The starting design was a nanobody set against the strands and loops of archaeal elongation factor 1-beta.

Target sequence: MGEVAVKLKIYPEGMEEFEELKVKVKTELNANKIEEEEIAFGMKAIIATVIVGDSAGGSDALEEKASKIAGVSQVQVESVDRL

Starting nanobody, numbered sequentially rather than by an antibody scheme: QVQLQESGGGLVQPGGSLRLSCAASGFTFDNFRMYWVRQAPEKGLEWVSTISRGGDSAYYKDSVKGRFTVSRDNAKNTLYLQMNSLKPEDAAQYYCATIIIGHGPKYYRGQGTQVTVSS

Here is the predicted structure of the unmutated complex.
Amino acid sequence: MGEVAVKLKIYPEGMEEFEELKVKVKTELNANKIEEEEIAFGMKAIIATVIVGDSAGGSDALEEKASKIAGVSQVQVESVDRL
Amino acid sequence: QVQLQESGGGLVQPGGSLRLSCAASGFTFDNFRMYWVRQAPEKGLEWVSTISRGGDSAYYKDSVKGRFTVSRDNAKNTLYLQMNSLKPEDAAQYYCATIIIGHGPKYYRGQGTQVTVSS
């Protein structure tokens, strides 16, 4: 009852190690689900779903952590859904 | 309004070199990563290279590593791609591009410049 699903859209620096980046994102964020989305320019983004407690600051902390993963260029919180 | 204008393409023999330029305007150039992408006839767009905001980190598709060098001059709002040891498979329309995230992602690219490698 006190959990939310945070969906992050994660843009990679490049495509050469995209599959490795997906594993890194899953591990470092402890993501419950990893998907990919075709975006533009022959590139894909990673969609990471992370379940956290609904206490304040959860999505901000995840966004900051994701932005510091090597190989990540940009991060956008797409949604925060109460479970 | 974001504008990206590529130049420097042309016809070159295998093993030759070209230097591409991309003039950027309408956004704060040094706040954004820049990309080089290319498209060969009847193929989709292919990512080639990425350069960080300050130009201190660069990333390359494996097939161009050691041959291509991306750089930027933030004082001139210009992105470069030095292409050495060109191969027939490098022939494509080359685009500079960026992604600007505000209320959602916006994807920008220029008109492109043609690189032709004749055998």
């Amino acid at each position: 009852m006190g959990e939310v699903a945070v969906k992050l859209k994660i843009y990679p620096e490049g495509m050469e190690e995209f599959e490795e980046l997906k594993v890194k994102v899953k591990t470092e964020l402890n993501a419950n689900k990893i998907e990919e989305e075709e975006i533009a320019f022959g590139m894909k983004a990673i969609i990471a779903t992370v379940i956290v407690g609904d206490s304040a600051g959860g999505s901000d902390a995840l966004e900051e952590k994701a932005s510091k993963i090597a190989g990540v260029s940009q991060v956008q919180v797409e949604s925060v859904d109460r479970l | 309004q974001v504008q990206l204008q590529e130049s420097g393409g042309g016809l070159v023999q295998p093993g030759g070199s070209l230097r591409l330029s991309c003039a950027a305007s309408g956004f704060t150039f040094d706040n954004f990563r820049m990309y080089w992408v290319r498209q060969a006839p009847e193929k989709g767009l292919e990512w080639v290279s990425t350069i960080s905001r300050g130009g201190d980190s660069a990333y390359y598709k494996d097939s161009v590593k050691g041959r291509f060098t991306v750089s930027r001059d933030n004082a001139k709002n210009t992105l470069y791609l030095q292409m050495n040891s060109l191969k027939p498979e490098d022939a494509a329309q080359y685009y500079c591009a960026t992604i600007i995230i505000g209320h959602g992602p916006k994807y920008y690219r220029g008109q492109g410049t043609q690189v032709t490698v004749s055998s």

The nanobody's Val37, Leu45, Ala97 and Tyr107 gathered around the target's Phe41, while its Tyr35 and Trp47 met target Met43. Its Arg33, Thr50 and Tyr59 surrounded Glu13 in a target loop, and its Ile101 lay against the target's strand residues Tyr11 and Gln74. All structures here were computed, and every binding outcome was predicted from a modelled interface score rather than measured.

The first candidate carried Y59N and Y107V, and its predicted binding was weaker than the starting design's. In CDR3, the short valine reached only target Phe41, whereas tyrosine had also covered Ile39 and Ala40. In CDR2, Asn59 left the target's Glu13 to hydrogen-bond with Glu16. The whole nanobody shifted, and the new bond apparently did not repay the lost packing.

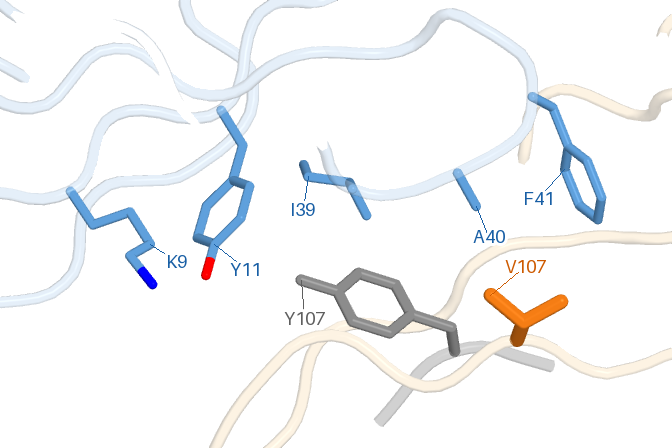
Y107V beside target Ile39, Ala40 and Phe41, with the old side chain gray, the new one orange and target residues blue. Only one of the repeated predictions is pictured each time, with dashes for its possible hydrogen bonds; a bond that most other predictions lack is treated as absent in the text.

Combining T50H, Y59H, I99S and Y107L was predicted to diminish binding greatly. Thr50 had hydrogen-bonded to the backbone of target Glu13, with Tyr59 alongside, while Tyr107 and, more loosely, Ile99 had met target Phe41. No reliable arrangement of the complex emerged, perhaps because both patches were disturbed at once.

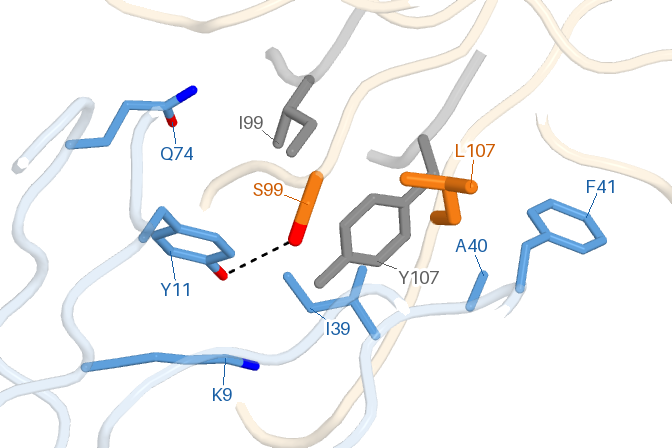
Y107L and I99S near target Tyr11, Ile39 and Phe41.

A candidate with Y35N and Y108L was far inferior by the score. Tyr35 in CDR1 had rested on target Met43, whereas Tyr108 in CDR3 had only grazed target Phe41. Aromatic rings pack well against methionine, so a small amide may have been a poor substitute, but the new structure was too uncertain to tell.

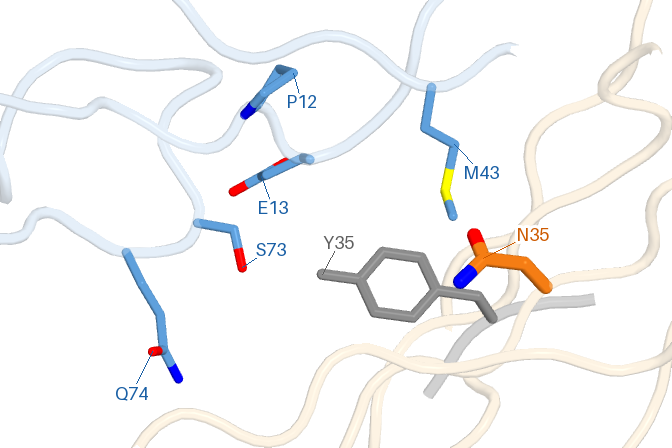
Y35N near target Pro12, Met43 and Ser73.

Predicted binding was much weaker with the neighbouring CDR3 mutations Y107V and Y108W. Both replaced tyrosines near target Phe41, and the nanobody could not be placed reliably. Val107 had allowed a defined complex in the first candidate, so the bulky tryptophan may have added a difficulty of its own.

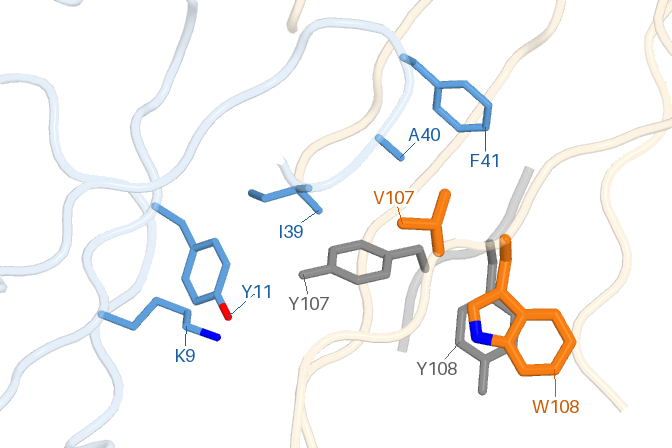
Y107V and Y108W beside target Ile39, Ala40 and Phe41.

The pair R33Q and I101E was predicted to diminish binding sharply. Glutamine removed the positive charge behind Arg33's salt bridge to target Glu13, and glutamate put a charge where isoleucine had packed against target Tyr11 and Gln74. Either could have been costly, though the new contacts remained unresolved.

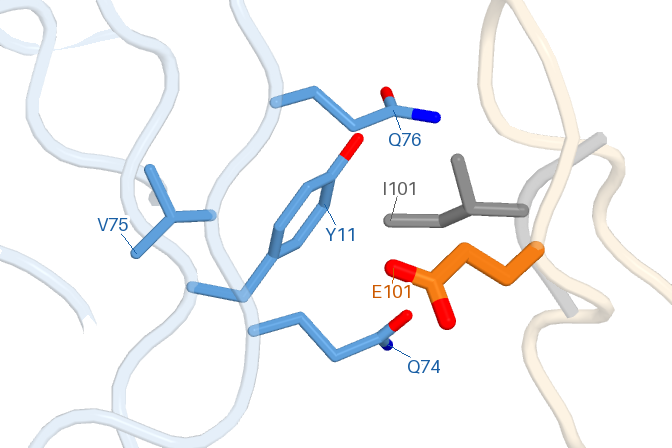
I101E near target Tyr11, Gln74 and Gln76.

With R33H and P105A, the candidate was superior by the score to the starting design. In CDR1, His33 replaced the salt bridge to target Glu13 with a hydrogen bond and stayed against target Ser73. The nanobody's Tyr59 also gained a hydrogen bond to that glutamate, while Ala105 in CDR3 remained as peripheral as the proline had been. A better hydrogen-bond network was a plausible explanation, although neither mutation was tested alone. Both were carried forward in the running best.

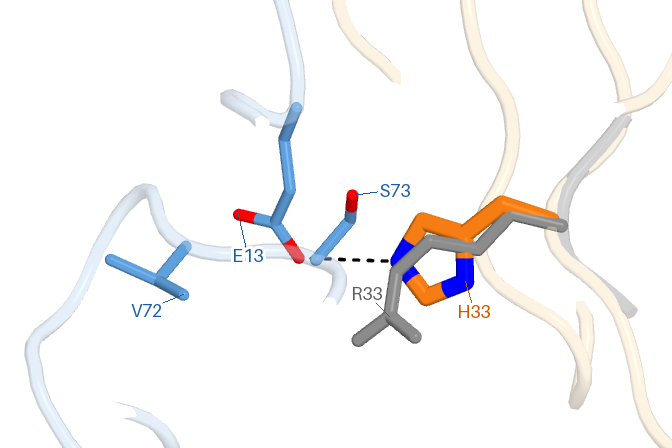
R33H beside target Glu13 and Ser73.

Adding Y59N, I101E, G104L and Y107F made predicted binding much weaker. Asn59 lacked the tyrosine's hydrogen bond to target Glu13, Glu101 lost contact with target Gln74, and Phe107 no longer reached target Ile39. Leu104 found no lasting partner, and the nanobody's Ala97 came away from target Phe41. Several modest losses probably added up.

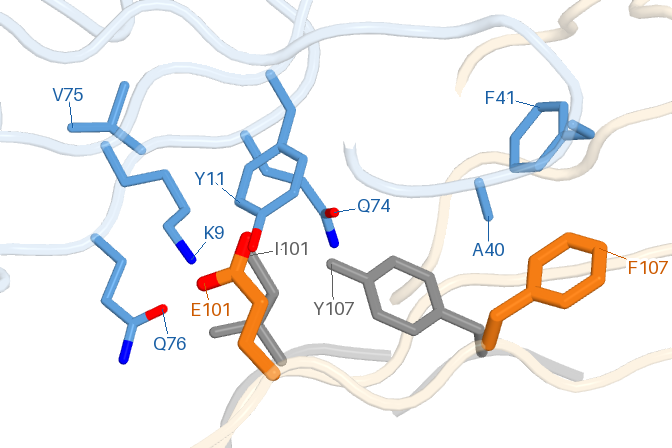
Y107F and I101E near target Tyr11, Phe41 and Gln74.

Y59P together with A105W proved far inferior by the score. Proline could not supply Tyr59's hydrogen bond to target Glu13 and may have distorted the local backbone. Tryptophan added bulk where alanine had just brushed target Tyr11 and Gln76. Without a dependable structure, these explanations stayed tentative.

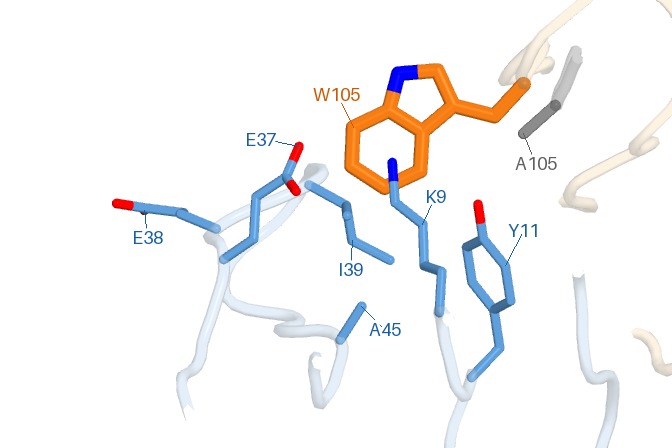
A105W near target Lys9, Tyr11 and Ile39.

S57R and H103T were predicted to boost binding greatly. Ser57 in CDR2 had made no stable contact, but the long, positive arginine formed a salt bridge with target Glu13, and nearby Tyr59 gained packing against target Gly14. In CDR3, Thr103 only skimmed target Gln76, as histidine had. The contacts suggested that giving the glutamate a charged partner again was helpful, without isolating that effect. Both mutations joined the running best.

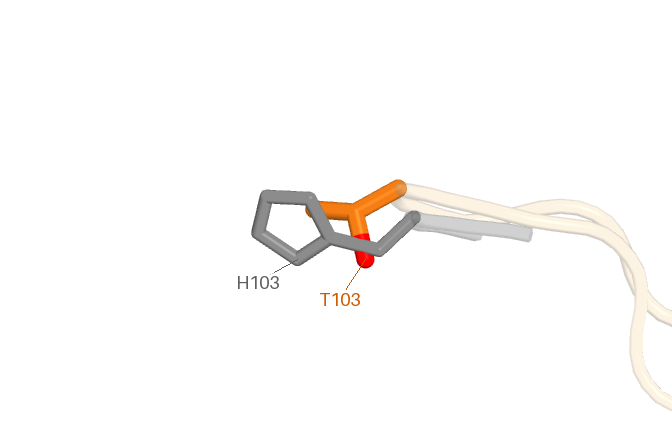
H103T, with no target residue close enough to be drawn.

Predicted binding became much weaker with R53E, Y59W, I101V and Y108F. Trp59 still touched target Glu13 but lost the hydrogen bond to it and the contact with target Gly14. The framework's Trp47 also lost a backbone hydrogen bond to target Phe41. Glu53 had no steady partner, and Phe108 stayed marginal. Val101 did gain a backbone hydrogen bond to target Gln74, and Ala105 settled against target Tyr11, but the losses seemingly outweighed these gains.

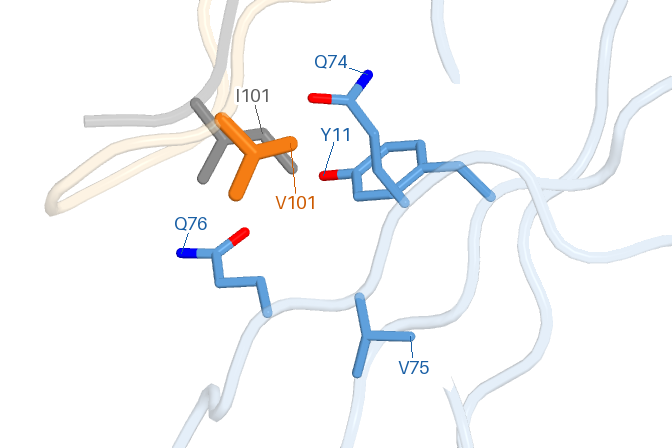
I101V beside target Tyr11, Gln74 and Gln76.

The aromatic exchanges Y35W and Y107F left the candidate far inferior by the score. Tyr35 had met target Met43, and Tyr107 by now spanned target Tyr11, Ile39, Ala40 and Phe41. The complex could not be modelled with confidence, hinting that ring size or a hydroxyl mattered at one or both sites.

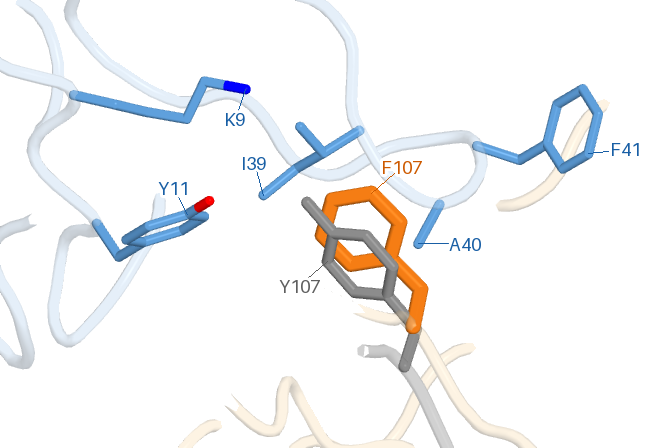
Y107F near target Tyr11, Ile39, Ala40 and Phe41.

In CDR2, R53Y and R57L were predicted to diminish binding substantially. Neither new side chain held on to the target, and uncharged leucine could not maintain the salt bridge to target Glu13. His33 also lost its hold on that glutamate, and Trp47 lost its backbone bond to target Phe41. Since Arg53 had scarcely touched target Ser73, disruption around the glutamate seemed the likelier cause.

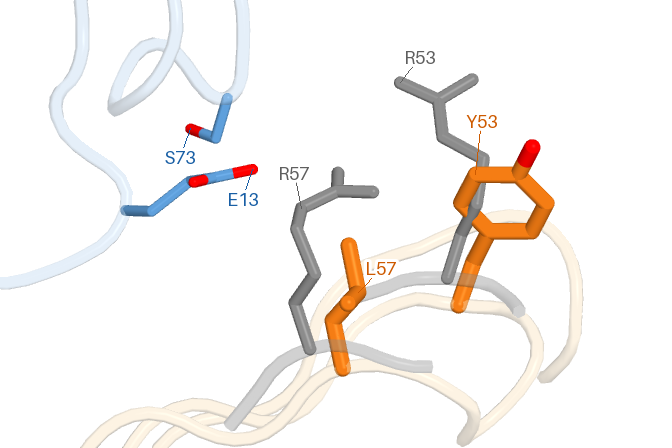
R57L and R53Y with target Glu13 and Ser73.

A candidate bearing D30S, R53P, I101V and G104T had stronger predicted binding. Val101 kept isoleucine's packing against target Tyr11, Gln74 and Gln76 and again added a backbone hydrogen bond to Gln74. The smaller branched side chain may have let CDR3 lie closer to the target strand. Ser30 and Pro53 made no persistent contacts, and Thr104 only approached target Gln76. All four entered the running best, though valine's earlier appearance in an inferior candidate showed how much accompanying mutations could matter.

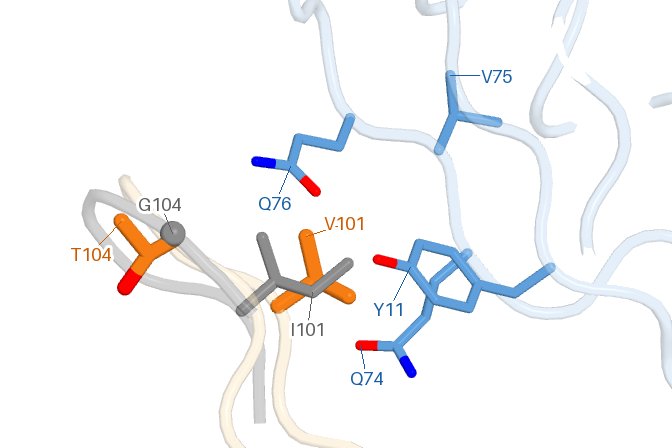
I101V and G104T near target Tyr11, Gln74 and Gln76.

The reversion V101I, paired with Y107H, was inferior by the score. Isoleucine preserved the packing but gave up the backbone bond to target Gln74, and Thr103 lost its own to target Gln76. The smaller ring of His107 retained target Ala40 and Phe41 but not Tyr11 or Ile39. Either change could have loosened CDR3.

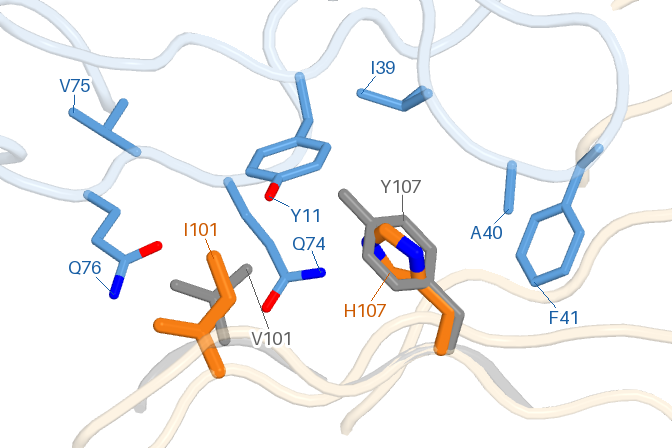
V101I and Y107H beside target Tyr11, Phe41 and Gln74.

Together, Y35N, Y59M, I99V and Y107W gave much weaker predicted binding. Ile99 had been packing against target Tyr11 and Phe41, with a backbone hydrogen bond to Gln74, while the three tyrosines had served the target's Met43, Glu13 and Phe41 patches. No trustworthy placement was found, so the loss could not be traced to any one site.

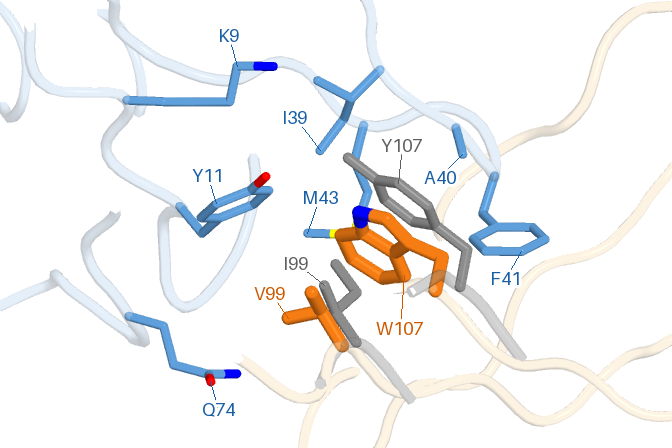
Y107W and I99V near target Tyr11, Phe41 and Gln74.

T50H with V101L was predicted to diminish binding severely. Histidine may have crowded the spot where the compact Thr50 bonded to the backbone of target Glu13. Leucine, which branches farther from the backbone than valine, may have fitted poorly beside target Gln74. The modelled complex was too uncertain to confirm either idea.

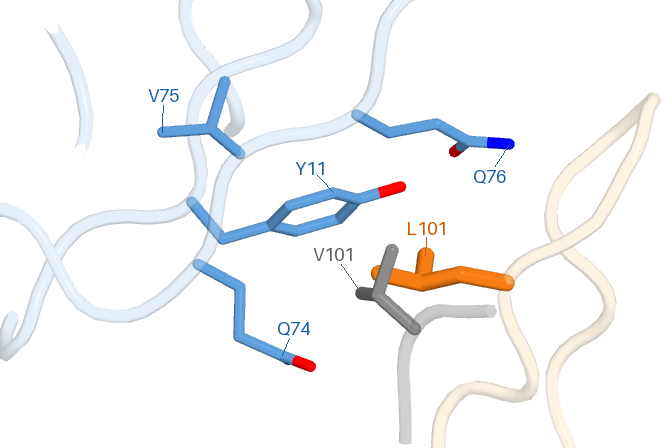
V101L near target Tyr11, Gln74 and Gln76.

Y59A and A105N produced a candidate inferior by the score to the running best. Alanine left only glancing contact with target Glu13 and Gly14, Asn105 had no regular partner, and Thr103 lost its backbone bond to target Gln76. New hydrogen bonds from Tyr35 to target Ser73 and from Lys106 to target Tyr11 apparently did not compensate, and Lys106 also came near the target's similarly charged Lys9.

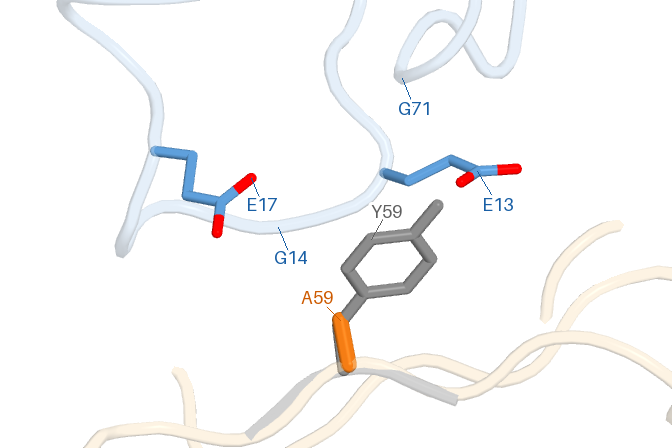
Y59A beside target Glu13 and Gly14.

The best design overall carried D30S, R33H, R53P, S57R, I101V, H103T, G104T and P105A. Its predicted binding was much stronger than the starting design's, and its interface was modelled with confidence.

Final sequence: QVQLQESGGGLVQPGGSLRLSCAASGFTFSNFHMYWVRQAPEKGLEWVSTISPGGDRAYYKDSVKGRFTVSRDNAKNTLYLQMNSLKPEDAAQYYCATIIVGTTAKYYRGQGTQVTVSS

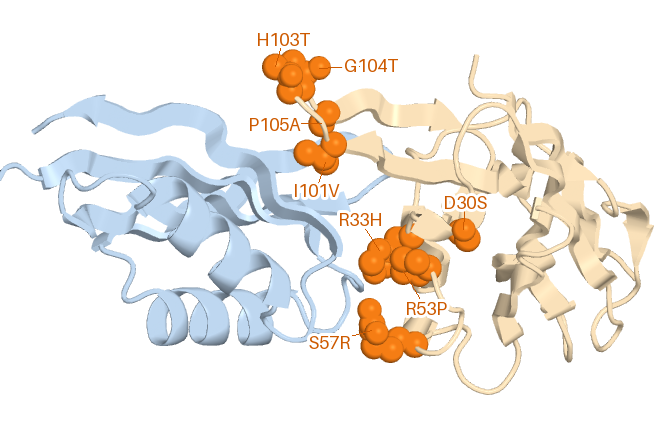
The final complex, with the target pale blue, the nanobody pale orange and side chains that differ from the start shown as orange spheres.

The predictions favored a binder that engaged three parts of this target. Around the target's Glu13, they favored hydrogen-bond donors and a positive charge: His33, a compact Thr50, Tyr59 and Arg57. Around the target's Phe41 and Met43, they favored a hydrophobic and aromatic surface built from Tyr35, Val37, Leu45, Trp47, Ala97, Ile99 and Tyr107. Along the target strand bearing Gln74 and Gln76, they favored backbone hydrogen bonds involving Ile99, Val101 and Thr103, with a small, branched, nonpolar side chain at position 101.

The changes to avoid, by these predictions, were replacing the binder's tyrosines at 35, 59 or 107, even with other aromatics, putting histidine at 50, removing the charge at 57, and placing glutamate or leucine at 101. Because mutations always came in groups, each of these preferences remained an inference from the contacts and combined outcomes.